Client: The target is a DUF3718 domain-containing protein from Pseudoalteromonas, possibly just one domain of it. Its sequence is: MKRTALLTSALALGLLSTTAAADSSKFVAADNSAGTELCMAITKNSPLKLRRSMKEHYVNTYTMENKLACNDLTVRQFASLYGFDRSLKVLNIERLTETSIRDLAAKNDTDSFMVYGSK

The starting design is a 63-residue minibinder: NSMSRSQKLKQLRYVQSLMMRVHSMMLELRAQGKEKSKEYKQLRRSLRWLFRIHRIIVRSLNQ

Predicted starting complex, target first:
Amino acid sequence: MKRTALLTSALALGLLSTTAAADSSKFVAADNSAGTELCMAITKNSPLKLRRSMKEHYVNTYTMENKLACNDLTVRQFASLYGFDRSLKVLNIERLTETSIRDLAAKNDTDSFMVYGSK
Amino acid sequence: NSMSRSQKLKQLRYVQSLMMRVHSMMLELRAQGKEKSKEYKQLRRSLRWLFRIHRIIVRSLNQ
């Protein structure tokens, strides 16, 4: 995540923490494209930030679900796999994975990794 | 059925850990510029397969 996002993520992490989200620096934007910014907004698991990013980029939930890819995954796959439940809720997307999987993501001690969105 | 809910949840956790490992390997290959390689495409196919397996197990829990 970007430096300003790190400060914001620290506050959000206090509410819905996973191990990855608690470290605030886990997700790093690969570029400044609209797709990458939307994917980064998904990783913040914040309804406000996601809605803001969607408004800034003039996209609706249909585009997010059907046209955007994050790290070569559909938004549903990406958010389900890494436990961005609040982002899924904002997008009205049914989760693909069991809720307890979020706990496994919290135990994954992976350092930061790059986020890239489709164009 | 023969598997308990606890065993199914353990199986889901295992499958998800594999999914995350496969995805991490894909991202490493992409960082090396190898997103069009045979290795990357095989990992992508494996990940799609793992998502399918995970879905089957989840449906089993909801029955």

Where does it sit?

Consultant: Its two helices lie across a site made of target loops, helices and a bit of strand. All structures and binding outcomes here are computed by a prediction model rather than measured.

On the binder's first helix, Gln16, Met19 and Met20 gather around the target's Leu81, while His23 meets the target's Tyr82 and Arg30 its Asp72. The second helix contributes Tyr40, Phe51 and His54. Each design is compared with the reference, meaning the best so far, initially this one.

Client: What happens with valine in place of the binder's Met20 and leucine in place of Arg30?

Consultant: Predicted affinity decreases sharply, and the model cannot place the binder reliably. Met20 rests against the target's Leu81, Tyr82 and Ala105, while Arg30 forms a salt bridge with target Asp72 and a hydrogen bond to Tyr116. Valine has less reach and leucine has no charge, so either could be responsible.

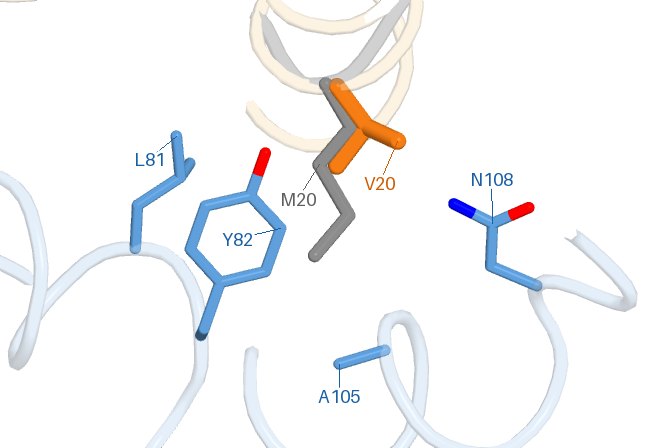
Valine (orange) in place of Met20 (gray), overlaid on the reference pose, with target Leu81, Tyr82 and Ala105 (blue). Dashes in these pictures mark polar contacts in a single prediction; only those that persist from model to model count as bonds in the text.

Client: And alanine in place of Gln16, with asparagine in place of His54?

Consultant: That design scores far below the reference, with no dependable pose. Gln16 hydrogen-bonds to the backbone of target Leu81, and His54 lies against target Thr97 and Ile101. Alanine cannot make that side-chain bond, and both smaller residues may leave gaps.

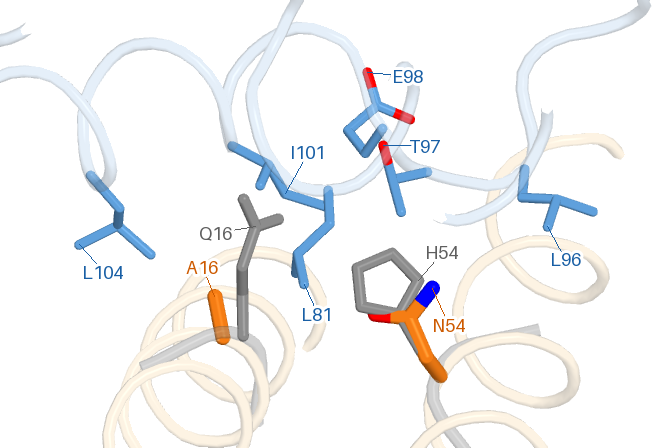
Alanine in place of Gln16 and asparagine in place of His54, on the reference pose near target Leu81, Thr97 and Ile101.

Client: What about isoleucine in place of Leu47 and lysine in place of Leu61?

Consultant: Predicted affinity is essentially unchanged, so neither is kept. Both sit on the second helix. Ile47 makes fuller contact with target Leu73, which Leu47 only grazes, and position 61 has no lasting contact either way.

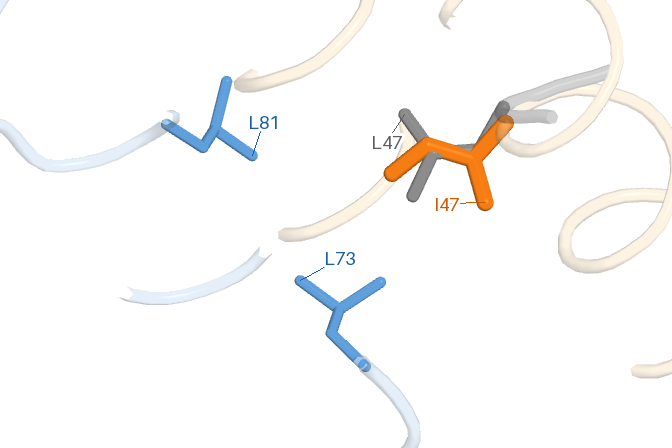
Isoleucine in place of Leu47, with target Leu73 and Leu81.

Client: Methionine in place of Arg13, and arginine in place of Tyr40?

Consultant: The design is predicted to bind much more weakly, and its placement is uncertain. In the reference, Arg13 leans on target Leu104 and Tyr40 hydrogen-bonds to target Asp72. Arginine could in principle pair with that aspartate, but its geometry may not suit. The two effects cannot be separated.

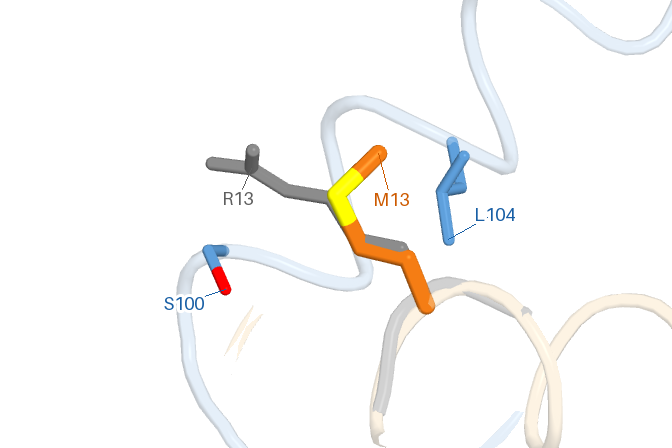
Methionine in place of Arg13, on the reference pose near target Ser100 and Leu104.

Client: How about phenylalanine in place of Arg13, with glutamine in place of Leu27?

Consultant: Predicted affinity is far lower, and no clear pose emerges. Leu27 nestles against the target's Asn71, Phe113 and Tyr116. A polar amide may suit those aromatic rings less well, though the replacement at position 13 could matter too.

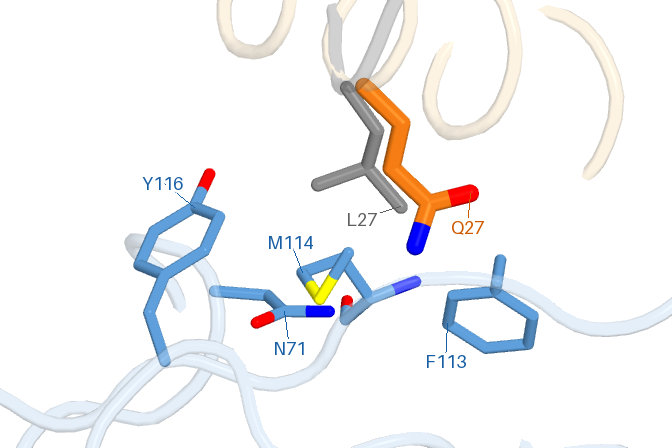
Glutamine in place of Leu27, on the reference pose near target Asn71, Phe113 and Tyr116.

Client: Phenylalanine in place of Met19, and glutamate in place of Arg44?

Consultant: By the model, this is much less likely to bind, and it finds no settled position. Met19 touches target Leu81, and Arg44 brushes target Asp72. A rigid ring might crowd the leucine, while glutamate might repel the aspartate.

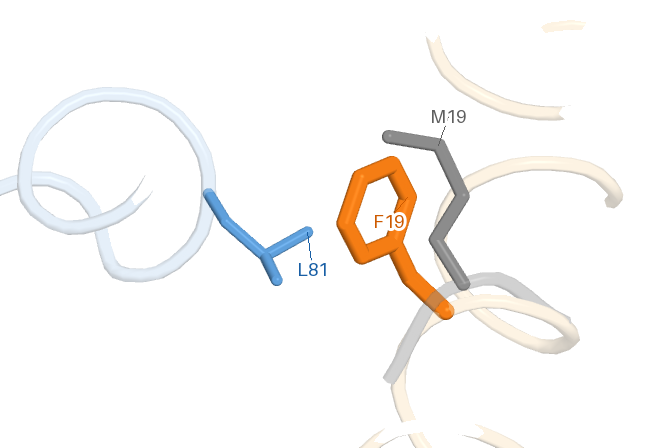
Phenylalanine in place of Met19, on the reference pose near target Leu81.

Client: Suppose there is arginine in place of Lys10, methionine in place of Gln11, phenylalanine in place of His23 and leucine in place of Met26?

Consultant: Predicted affinity decreases greatly, leaving no trustworthy pose. Of the original residues, only His23 steadily engages the target, hydrogen-bonding to its Tyr82 and the backbone of its Asn71. Phenylalanine lacks the ring nitrogens for this, making it the likeliest cause, although it is not isolated.

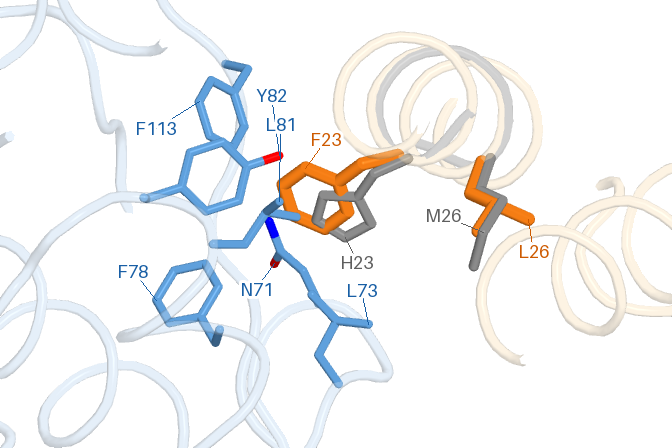
Phenylalanine in place of His23 and leucine in place of Met26, on the reference pose near target Asn71, Leu73 and Tyr82.

Client: What do valine in place of Leu12 and glutamine in place of Arg30 do?

Consultant: Predicted affinity is much lower, and the binder's position is unresolved. Leu12 lies against target Glu98, which the shorter valine may not reach. Glutamine can form hydrogen bonds, but it cannot reproduce Arg30's salt bridge with target Asp72. Both designs that remove this charge fare badly, which suggests it matters, though each carries a second replacement.

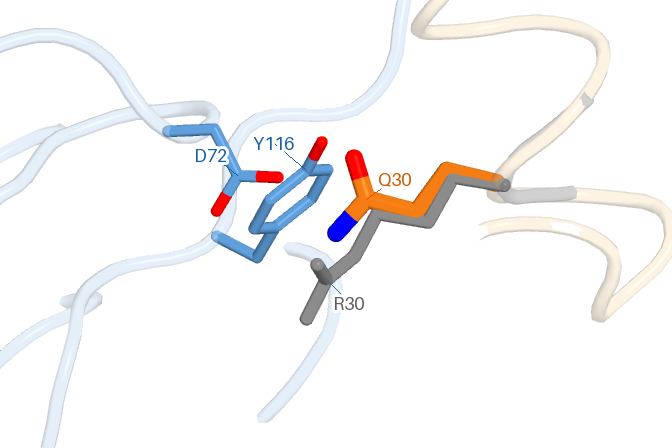
Glutamine in place of Arg30, on the reference pose near target Asp72 and Tyr116.

Client: And phenylalanine in place of His23 with tryptophan in place of Tyr40?

Consultant: It also scores far below the reference and cannot be placed with confidence. That adds to the suspicion that His23's hydrogen bonding matters, but tryptophan also removes the hydroxyl that Tyr40 offers target Asp72.

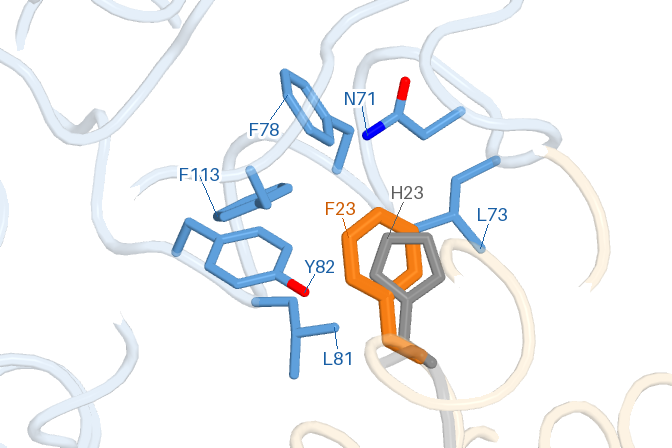
Phenylalanine in place of His23, on the reference pose near target Asn71, Leu73 and Tyr82.

Client: How about glutamate in place of Gln16 and isoleucine in place of Met20?

Consultant: Predicted affinity increases greatly, and this design becomes the reference. Where Gln16 bonds to the backbone of target Leu81, Glu16 engages a target loop, resting on Thr97 and hydrogen-bonding to the backbone of Glu98 and Thr99 and to the Thr99 side chain. A carboxylate is well suited to accepting bonds from backbone amides and a hydroxyl.

Ile20 keeps the contact with target Leu81 but trades Tyr82 and Ala105 for Thr99, Ser100, Ile101 and Leu104. The pair may hold the same stretch of the target together, and neither can be credited alone. Elsewhere, binder Tyr40 gains a hydrogen bond to target Tyr116, while His23 loses its bond to the backbone of target Asn71.

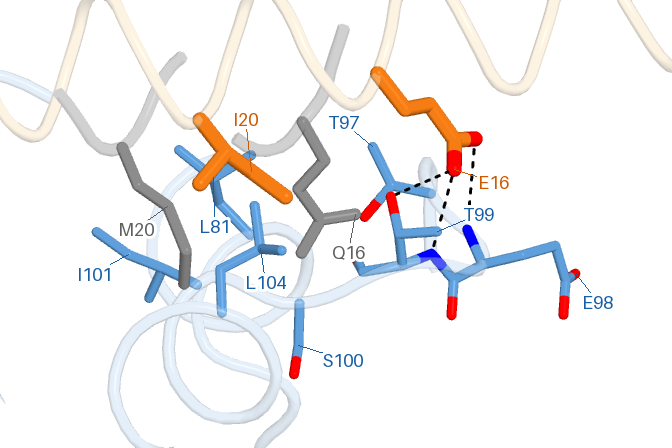
Isoleucine in place of Met20 and glutamate in place of Gln16, with target Leu81, Thr97, Glu98, Thr99, Ile101 and Leu104.

Client: From there, what about leucine in place of Glu16 and leucine in place of Phe51?

Consultant: That design is predicted to bind far more weakly, with no reliable pose. Leucine's side chain can make none of Glu16's hydrogen bonds. Phe51 lies against target Gln77 and Leu96, and a smaller residue may cover them less well. Either loss could explain the result.

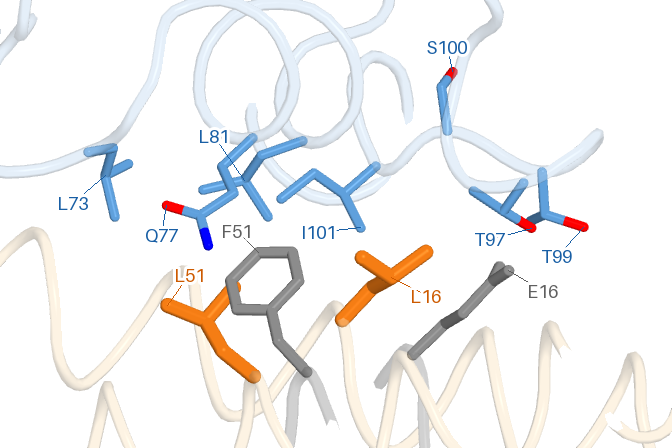
Leucine in place of both Glu16 and Phe51, with target Leu73, Gln77, Thr97 and Thr99.

Client: Phenylalanine in place of Ile20, and glutamine in place of Leu27?

Consultant: Predicted affinity decreases steeply, although here the model does place the binder. Phe20 keeps target Leu104 and reaches Tyr82 and Asn108, but gives up Leu81, Thr99, Ser100 and Ile101, perhaps because the ring is too large for isoleucine's niche. Gln27 gains a hydrogen bond to target Asn71 and loses contact with Phe113.

Binder His23 recovers its bond to target Asn71, Phe51 and His54 add contacts, and Tyr40 loses its bond to target Tyr116. The gains apparently do not make up for the losses.

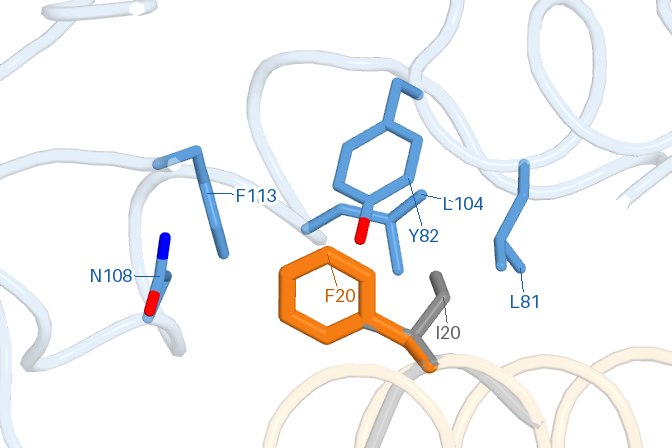
Phenylalanine in place of Ile20, with the reference binder overlaid on the new pose, near target Tyr82, Leu104 and Asn108.

Client: What happens with aspartate in place of Glu16 and tryptophan in place of Phe51?

Consultant: By the model, the design is much less likely to bind, and its pose is doubtful. Aspartate keeps the charge but is one carbon shorter, so it may fall short of target Glu98 and Thr99. Tryptophan may also be too bulky beside target Gln77 and Leu96.

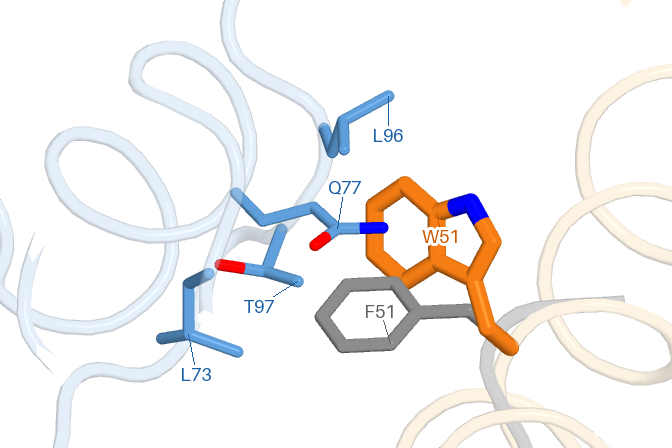
Tryptophan in place of Phe51, on the reference pose near target Leu73, Gln77 and Leu96.

Client: And aspartate in place of Glu16 with leucine in place of Ile20?

Consultant: Predicted affinity is again far lower, with no settled placement. Both replacements are conservative, since one preserves charge and the other size and hydrophobicity. This suggests that the target surface around Thr99 is sensitive to side-chain length, branching or both.

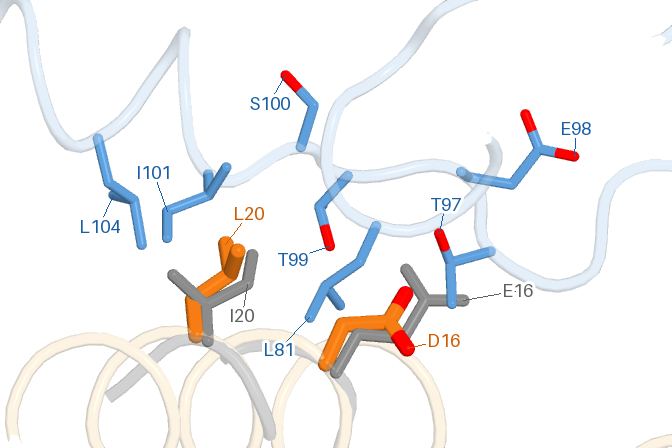
Leucine in place of Ile20 and aspartate in place of Glu16, on the reference pose near target Leu81, Glu98, Thr99 and Ile101.

Client: What about methionine in place of Leu27 and lysine in place of Asn62?

Consultant: The design is predicted to bind more tightly, and both replacements pass into the reference. Leu27 touches target Asn71 and Phe113, whereas Met27 here keeps only Asn71. Near the binder's end, Asn62 has no lasting contact and Lys62 just grazes target Glu94. Binder Tyr40 loses its bond to target Tyr116. Attraction between lysine and glutamate might help, but the contacts do not clearly explain the gain.

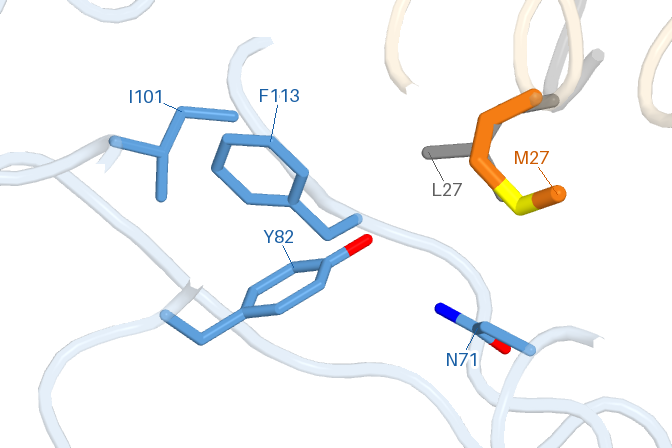
Methionine in place of Leu27, with target Asn71, Tyr82 and Phe113.

Client: Suppose there is alanine in place of Ser6, glutamine in place of Ser24, asparagine in place of Trp49 and threonine in place of Ile56?

Consultant: Predicted affinity is higher, so all four are kept. Ser24 skims target Ile101, and Gln24 skims both that residue and Tyr82. The other three positions make no consistent contact before or after. Binder Ile20 firms up against target Leu81, while Arg44 loses a salt bridge with target Asp72 and His54 loses contact with target Thr97. These shifts offer no clear cause, and no single replacement can take the credit.

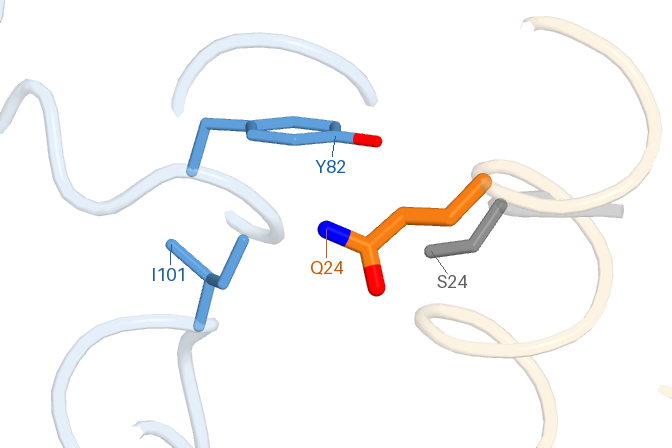
Glutamine in place of Ser24, with target Tyr82 and Ile101.

Client: Which design is best overall?

Consultant: That last one, which scores far above the start and has a confidently predicted interface. It carries Ala6, Glu16, Ile20, Gln24, Met27, Asn49, Thr56 and Lys62. Its sequence is: NSMSRAQKLKQLRYVESLMIRVHQMMMELRAQGKEKSKEYKQLRRSLRNLFRIHRTIVRSLKQ

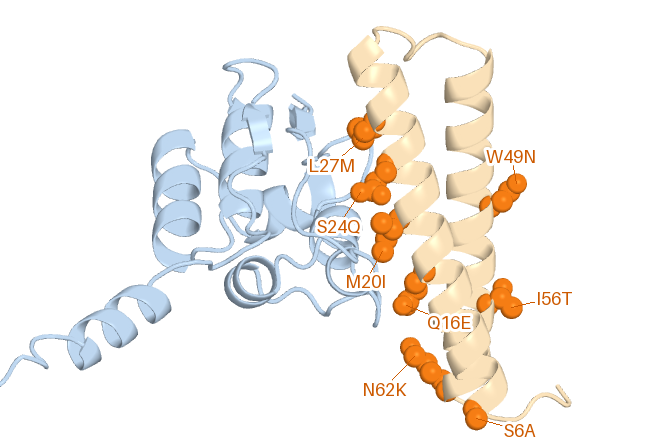
The final complex, with the target pale blue, the binder pale orange and side chains that differ from the start as orange spheres.

Client: So what does this target want from a binder?

Consultant: On the binder's first helix, the predictions favor glutamate at 16, bonding to target Glu98 and Thr99, together with isoleucine at 20 against target Leu81, Ile101 and Leu104. They also favor methionine at 19 on target Leu81, histidine at 23 bonding to target Tyr82, and a nonpolar chain such as methionine at 27 beside target Asn71 and Phe113.

In the best design, the binder's Arg13 pairs with target Glu98, while Arg30 and Tyr40 both hold target Asp72. Binder Phe51 covers target Leu73, Gln77 and Leu96, with binder His54 also on Leu96.

The predictions disfavor shortening or removing the polar chain at 16, swapping isoleucine at 20 for leucine or phenylalanine, a nonpolar ring at 23, glutamine at 27, a neutral residue at 30, and resizing the side chain at 51. Every design combines replacements, so each of these preferences remains an inference.